Reading the interface between a nanobody and an MmcQ/YjbR family protein

The starting design is a nanobody that rests its three CDR loops and part of its framework against a largely helical face of an MmcQ/YjbR family DNA-binding protein from Bacillota.

Target sequence: MLRHRHNRKWFAVVMEVPRCKLHLEGEGTVDVLNLKCEPLMIGPLRHEPGVLPAYHMNKEHWITILLDSPFPPETIRSLLDLSFDLTR

Starting nanobody: QVQLVESGGGLVRPGGSLRLSCAASGSTSSIRSTGWYRQAPGKQRELVARILGTDLGFYADSVKGRFTISRDNAKNAVYLQMNSLKPEDTAVYYCNAIAGGYYRESYWGQGTQVTVSS

A model of the two together, with the target as the first chain:
Amino acid sequence: MLRHRHNRKWFAVVMEVPRCKLHLEGEGTVDVLNLKCEPLMIGPLRHEPGVLPAYHMNKEHWITILLDSPFPPETIRSLLDLSFDLTR
Amino acid sequence: QVQLVESGGGLVRPGGSLRLSCAASGSTSSIRSTGWYRQAPGKQRELVARILGTDLGFYADSVKGRFTISRDNAKNAVYLQMNSLKPEDTAVYYCNAIAGGYYRESYWGQGTQVTVSS
Repeated sequence: MLRHRHNRKWFAVVMEVPRCKLHLEGEGTVDVLNLKCEPLMIGPLRHEPGVLPAYHMNKEHWITILLDSPFPPETIRSLLDLSFDLTR
Repeated sequence: QVQLVESGGGLVRPGGSLRLSCAASGSTSSIRSTGWYRQAPGKQRELVARILGTDLGFYADSVKGRFTISRDNAKNAVYLQMNSLKPEDTAVYYCNAIAGGYYRESYWGQGTQVTVSS
């Protein structure tokens, strides 16, 4: 879990979540990353492979990314920096 | 440090087109995304479009199908092609860049006026 030192807001939350809680097939858990996004990005991002509606975060401002997915790491880095900026 | 210079604004009739440019200089390899915002008089500044470093682009509902954001890495520039312009698109348009790295900075240009009027 990552948060800003000055205001203590979270900008990245890593969780281990049961697959059934994410409506995924199969047994066991998956690692996910929650990031804050601008609202206009939420819909299109949720159509990308490996991106789900936010788990345990406001769905209008956050997304959930499956870390074991084809979602590109360079896109994750860009979204991480955006989440950092949005929460500062 | 990154400096942003917008250009391409002006006066155009409804239904016309403009292409805005956001030229970046300085530590441009640190830029992770670029957004176009606009602010009309008496209104809050709003995000119009954003492009990620992977060329994935996103748009406000009010401009989908009419505006296209794109990037030219050789020129360190991001463009906003605005077609089928409406009077409601009248605003000052601002370029915003979000940089990665240790301090993670965001940068703003000075803005360029777009006026859509008959």

Residues are numbered sequentially along each chain, not by an antibody scheme. In the nanobody's CDR2, Phe58 lies against the target's Met41, Pro44 and Leu45, while Leu52 and Thr54 meet the target stretch from Glu74 to Leu79. The binder's Arg50 pairs with target Glu38, and its Arg32 and Arg104 pair with target Asp81. All structures and binding effects described here are computed, not measured.

1. What happens when Arg32 to Tyr in CDR1 is combined with Arg50 to Ile and Phe58 to Met in CDR2? The calculation strongly disfavors the variant, and the starting design stays. No reliable pose emerges, so only the old contacts can guide us. Salt bridges to the target's Asp81 and Glu38 are given up along with an aromatic ring, and any of these losses could matter.

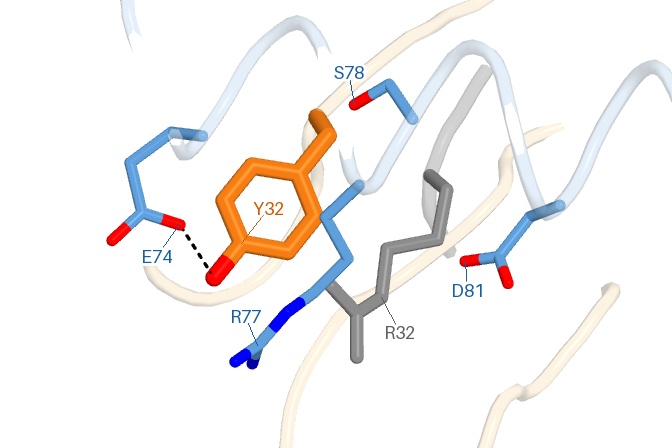
Arg32 to Tyr near target Arg77, Ser78 and Asp81, with the old side chain gray, the new one orange and target residues blue. In every panel, a dashed line is a polar contact in that particular model; the description keeps to bonds found in a majority of the models.

2. How do Leu56 to Met and Gly57 to Ala, neighbors in CDR2, fare? They are predicted to strengthen binding, and both are carried forward. Leu56 only grazes the target's Leu45 and Glu48, whereas the longer, flexible methionine settles against Glu48. Position 57 has no lasting target contact either way, though alanine may stiffen the loop. Either substitution could be responsible.

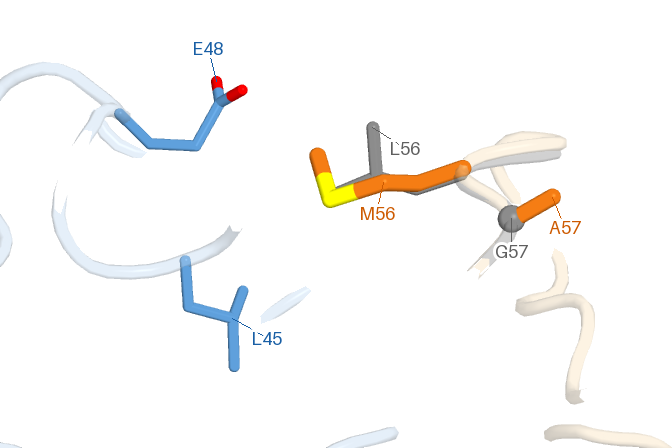
Leu56 to Met and Gly57 to Ala, with target Leu45 and Glu48.

3. Does it matter if Tyr59 changes to Asp in CDR2 and Ile98 to Val in CDR3? Predicted binding is essentially unchanged, and neither substitution is kept. Position 59 still only brushes target Leu40. Valine, one carbon shorter than isoleucine, preserves the packing against the target's Asp81, Leu82 and Asp85. The binder's Arg50 loses a contact with target Met41 at no evident cost.

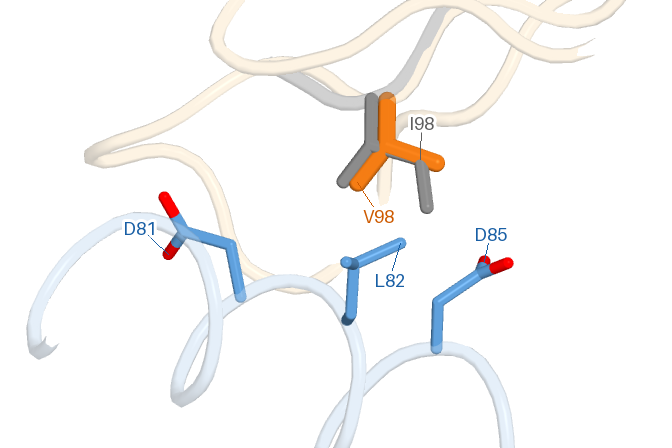
Ile98 to Val beside target Asp81, Leu82 and Asp85.

4. What comes of Ser33 to Ala in CDR1, Gly53 to Ala in CDR2 and Glu105 to Gly in CDR3? This variant is a better predicted binder and becomes the best design so far. The contacts do not show why. Position 33 stays off the target, position 53 still skims target Ser78, and the binder's Arg104 even loses a backbone hydrogen bond to target Arg88. Removing a negative charge near target Asp85 may help.

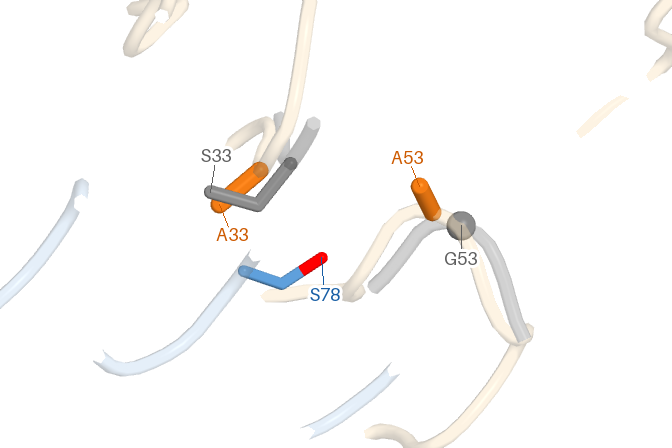
Gly53 to Ala and Ser33 to Ala, with target Ser78.

5. What is the effect of Ala53 to Val, Phe58 to Met and, in CDR3, Ser106 to Pro? Together they are predicted to weaken binding greatly and are dropped. Val53 gains contact with target Glu74, and Pro106 with target Asp85. However, Met58 covers only the target's Met41 and Pro44, where the phenyl ring also reaches Leu40 and Leu45. Thinner coverage of this hydrophobic patch is a plausible cause, as is proline's constraint on the backbone.

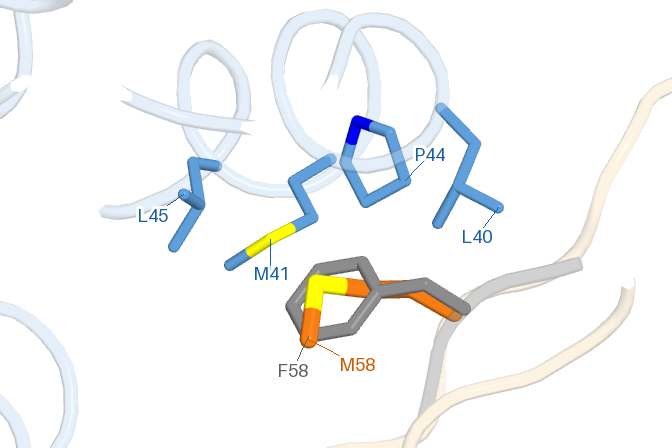
Phe58 to Met against target Leu40, Met41, Pro44 and Leu45.

6. How does CDR2 respond to Thr54 to Pro, Phe58 to Tyr and Tyr59 to Gly? The variant is disfavored by the calculation and set aside. Tyr58 keeps the ring's contacts, and Gly59 remains marginal beside target Leu40. The clearest change is at position 54, where proline has no hydroxyl to replace threonine's hydrogen bond to target Thr75 and also loses the packing on Glu74. That may account for the decline.

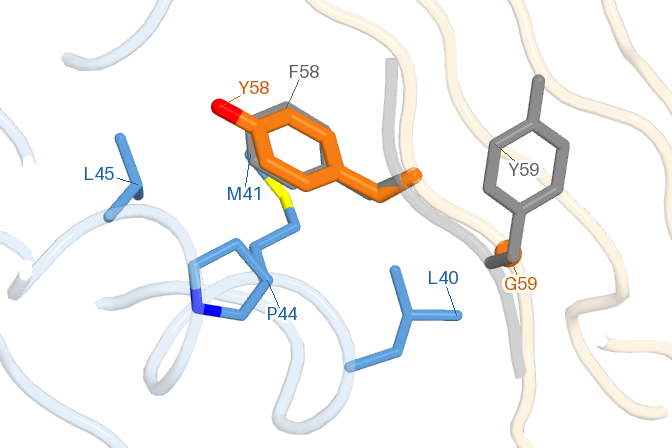
Phe58 to Tyr and Tyr59 to Gly, with target Leu40, Met41, Pro44 and Leu45.

7. What about Gly100 to Glu and Ser106 to Asn, both in CDR3? The result is a much poorer predicted binder, so the best design so far stands. Asn106 turns a faint contact into packing and a hydrogen bond with target Asp85. Glu100, though, brings a negative charge close to target Asp81. Repulsion is a reasonable suspect, but the asparagine cannot be cleared just because it adds a bond.

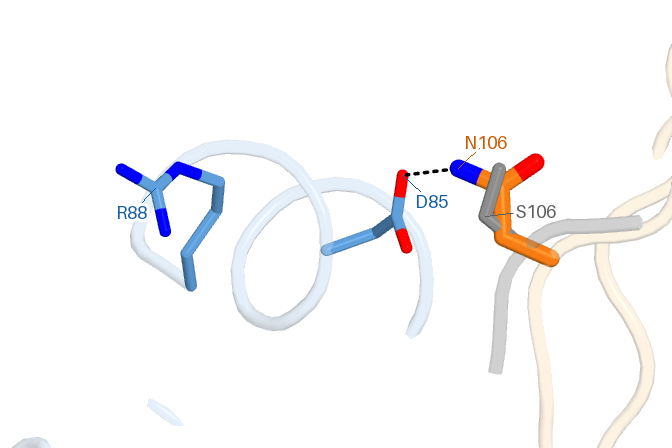
Ser106 to Asn beside target Asp85 and Arg88.

8. Where do Arg32 to Asn and Phe58 to Lys lead? Predicted binding weakens sharply, no dependable pose is found, and the pair is discarded. Asparagine is neutral and cannot reproduce arginine's salt bridge to target Asp81. Lysine puts a charge where the ring lay on the hydrophobic patch around target Met41. Both could contribute.

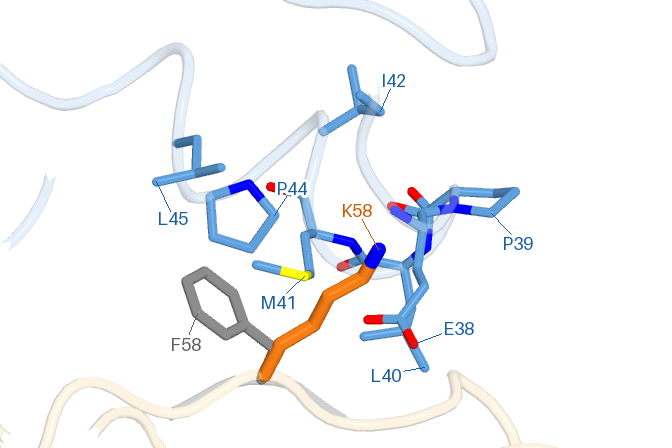
Phe58 to Lys, laid onto the earlier design's pose, with target Leu40, Met41, Pro44 and Leu45.

9. How does the calculation treat Met56 to Val, Phe58 to Pro and Gly100 to Asn? It disfavors them heavily and gives no trustworthy pose, so none is retained. Valine has less reach than the methionine that meets target Glu48, and Asn100 replaces a glycine that only edges up to target Asp81. Proline is perhaps the most disruptive, since it removes the ring and may distort the backbone of CDR2.

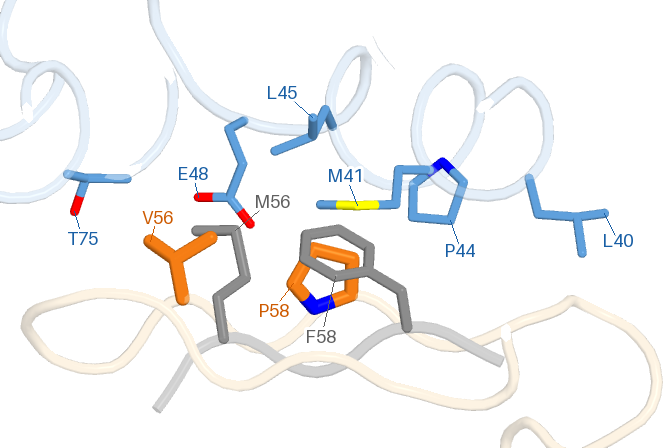
Phe58 to Pro and Met56 to Val, with target Leu40, Met41, Pro44, Leu45 and Glu48.

10. Do Arg32 to Lys and Ser106 to Ala make a difference? The calculation is about indifferent, and the best design so far is unchanged. Lys32 keeps the backbone hydrogen bond to target Ser78 and the packing on Ser78 and Asp81, although the salt bridge goes. Ala106, like serine, sits loosely by the target's Asp85 and Arg88. Here, a long positive side chain at 32 and a small one at 106 seem sufficient.

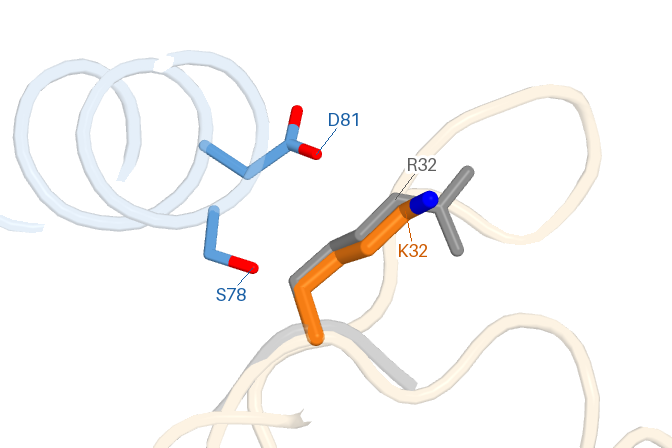
Arg32 to Lys beside target Ser78 and Asp81.

11. What follows from Tyr59 to Val together with Gly100 to Trp and Arg104 to His in CDR3? They are predicted to weaken binding and are left behind. Val59 stays peripheral, and tryptophan, for all its size, hardly meets target Asp81. Arg104 packs against target Phe84, but the shorter histidine holds no stable contact, and the binder's Ile98 loses target Leu82. These losses may outweigh a new contact between binder Met56 and target Thr75.

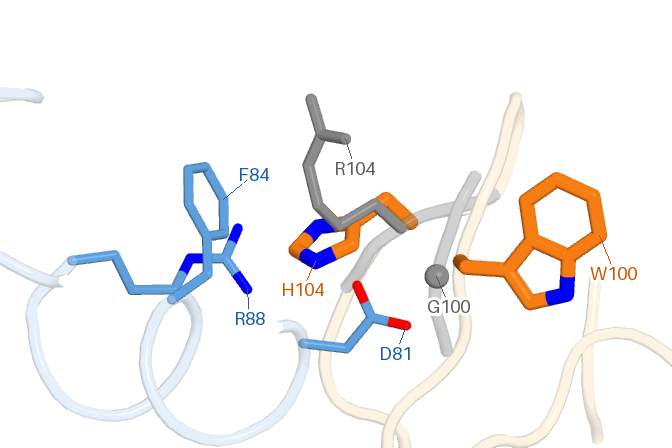
Arg104 to His and Gly100 to Trp, with target Asp81, Phe84 and Arg88.

12. How do Tyr59 to Pro, Ile98 to Leu and Gly105 to Ser compare with the best design so far? They make a poorer predicted binder and are not adopted. The contacts offer little explanation: Leu98 meets the same target residues as isoleucine, while Pro59 and Ser105 only graze the target's Leu40 and Arg88, respectively. Altered backbone preferences are a possible cause.

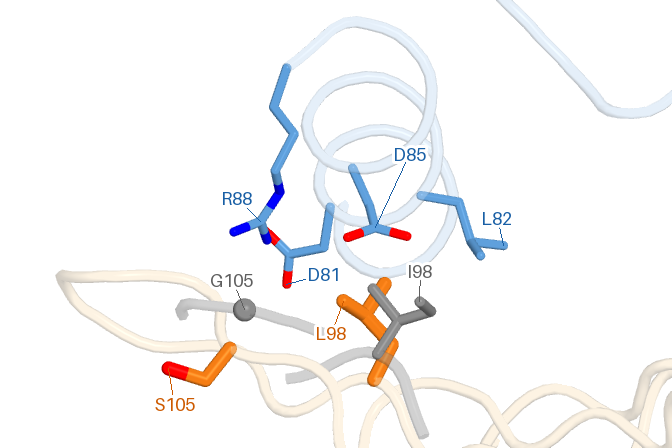
Ile98 to Leu and Gly105 to Ser, with target Asp81, Leu82, Asp85 and Arg88.

13. What do Thr34 to Met in CDR1 and Ala53 to Asp in CDR2 bring? The pair is favored by the calculation and joins the best design so far. Asp53 hydrogen-bonds to the hydroxyl-bearing target Ser78, which alanine only skimmed. In exchange, the binder's Arg32 loses its backbone bond to Ser78, Leu52 its packing on Ser78, and Arg50 its packing on target Leu82. The new bond is an appealing explanation, but Met34, which like threonine stays off the target, might help by supporting the fold.

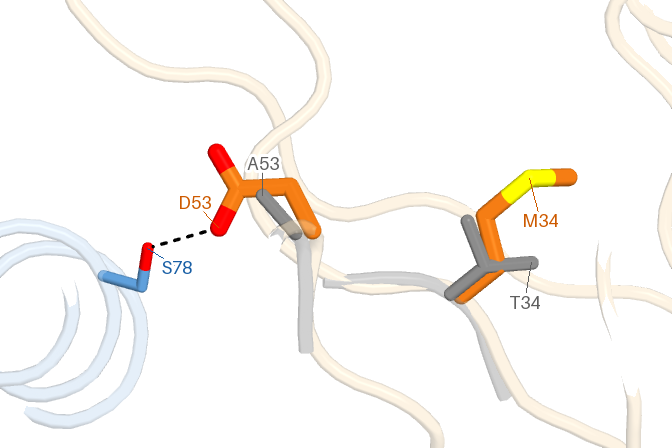
Ala53 to Asp and Thr34 to Met, with target Ser78.

14. What if Arg32 changes to Lys, Asp53 to Gln and Gly105 to Asp? Binding is predicted to weaken, and the substitutions go no further. Asp105 gains a salt bridge to target Arg88, but Gln53 loses the hydrogen bond to target Ser78, and Lys32 retains only packing on target Asp81. Since lysine was tolerated in variant 10, the loss at position 53 is a likelier cause, though lysine now loses its hold on Ser78 too.

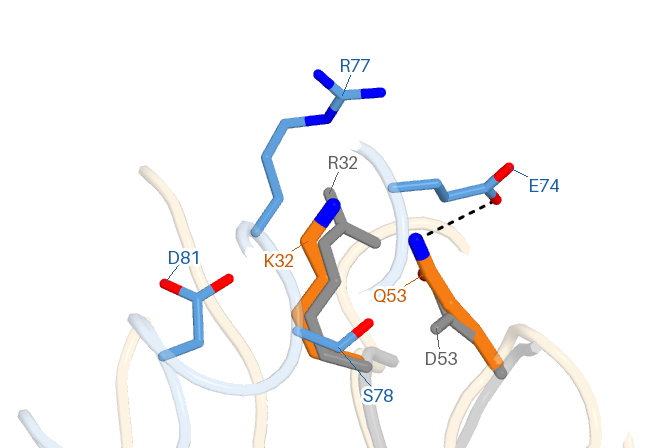
Arg32 to Lys and Asp53 to Gln, with target Glu74, Arg77, Ser78 and Asp81.

15. What does the combination of Arg32 to Tyr, Ile98 to Val and Ser106 to Asn do? It is strongly disfavored by the calculation and is not kept. Tyr32 gives up the salt bridge to target Asp81, yet packs well and hydrogen-bonds to the target's Asp85 and the backbone of Asp81 and Leu82. Val98 preserves its packing, and Asn106 lies loosely near target Asp85. More contacts evidently need not mean better predicted binding, and the lost charge or the asparagine may be responsible.

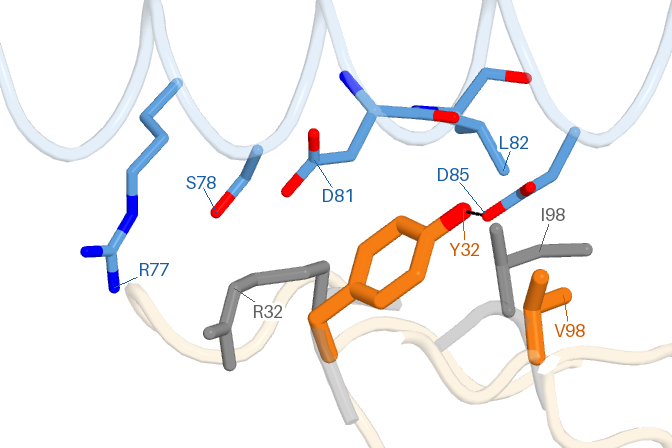
Arg32 to Tyr and Ile98 to Val, with target Ser78, Asp81, Leu82 and Asp85.

16. How does the design fare with Arg50 to His and Arg104 to Ile? It becomes a far poorer predicted binder with no credible pose, so both arginines stay. Arg50 forms a salt bridge with target Glu38, while Arg104 pairs with target Asp81 and rests on Phe84. Neither the mostly neutral histidine nor the nonpolar isoleucine offers that reach and charge, which probably loosens two separate parts of the interface.

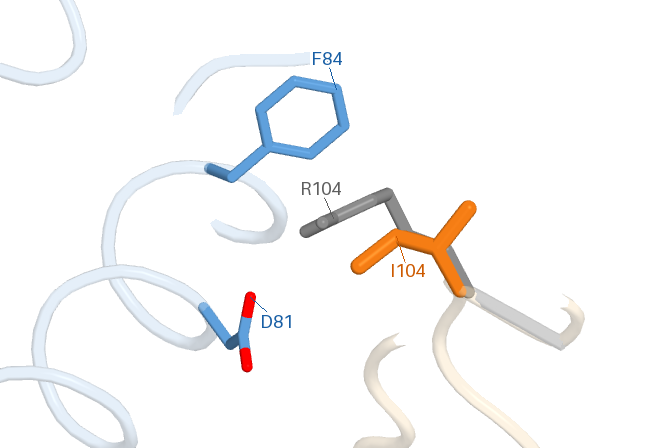
Arg104 to Ile, laid onto the earlier design's pose, with target Asp81 and Phe84.

17. What results from Phe58 to Leu with Ser106 to Asn? The pair is predicted to weaken binding substantially and is dropped. The nanobody shifts: Leu58 keeps the target's Pro44 and Leu45 but trades Leu40 and Met41 for Glu48, and Asn106 moves from near target Asp85 to the edge of Glu38. Leucine may be a poor substitute for a flat ring, but Asn106 has also accompanied a large decline every time it appears.

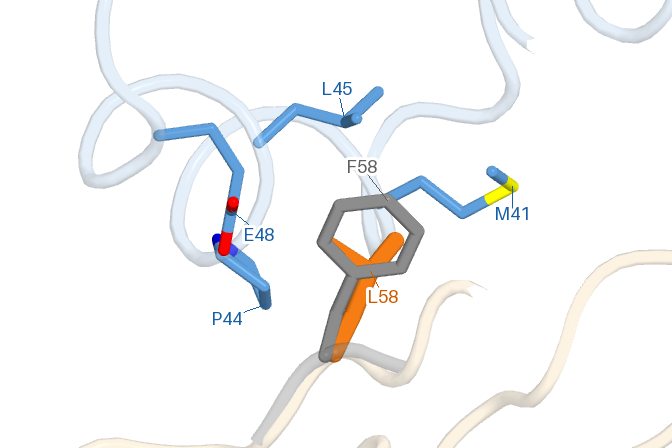
Phe58 to Leu, with the old binder laid onto the new pose, near target Met41, Pro44, Leu45 and Glu48.

18. What is the outcome of Leu52 to Gly and Tyr59 to Phe in CDR2? The calculation disfavors this variant by a wide margin and cannot place it reliably, so it is set aside. Tyr59 has only a glancing contact with target Leu40, and phenylalanine is a mild change. Glycine removes the hydrophobic side chain that rests on target Leu79 and makes the loop more flexible, so it is the likelier cause.

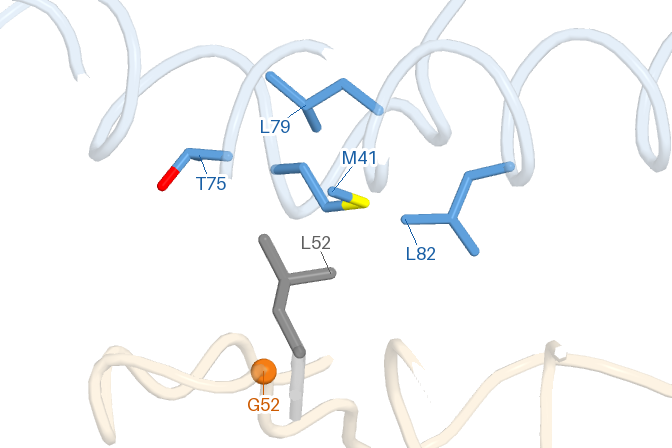
Leu52 to Gly, with target Met41, Thr75, Leu79 and Leu82.

The best design overall is variant 13, a far better predicted binder than the start, with a confidently modelled interface. It carries Ser33 to Ala, Thr34 to Met, Gly53 to Asp, Leu56 to Met, Gly57 to Ala and Glu105 to Gly.

Final nanobody: QVQLVESGGGLVRPGGSLRLSCAASGSTSSIRAMGWYRQAPGKQRELVARILDTDMAFYADSVKGRFTISRDNAKNAVYLQMNSLKPEDTAVYYCNAIAGGYYRGSYWGQGTQVTVSS

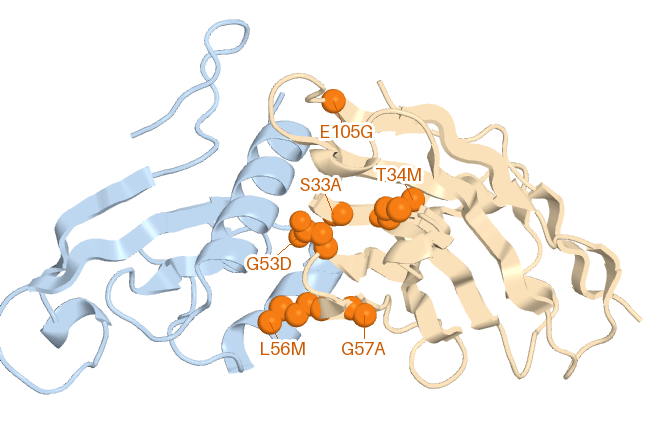
The whole final complex, with the target pale blue, the binder pale orange and the side chains that differ from the start as orange spheres.

Because the substitutions came in groups, what this target wants is inferred from patterns. The predictions favor an aromatic ring at binder position 58, preferably phenylalanine, over the target's Leu40, Met41, Pro44 and Leu45, with binder Leu52 against target Leu79 and isoleucine or valine at 98 against target Leu82 and Asp85. They favor long, positive side chains facing the target's acids: Arg50 at Glu38, and Arg32 and Arg104 at Asp81. Around these, the favored design places Asp53 at target Ser78, Thr54 at Glu74 and Thr75, and Met56 at Glu48, while its framework Tyr37 and Leu47 meet target Glu38.

The predictions favor keeping binder positions 100, 105 and 106 small. They argue against a negative charge beside target Asp81, against prolines at the positions tried, and against giving up the ring at 58, the leucine at 52 or the positive charges, even when a replacement makes new contacts.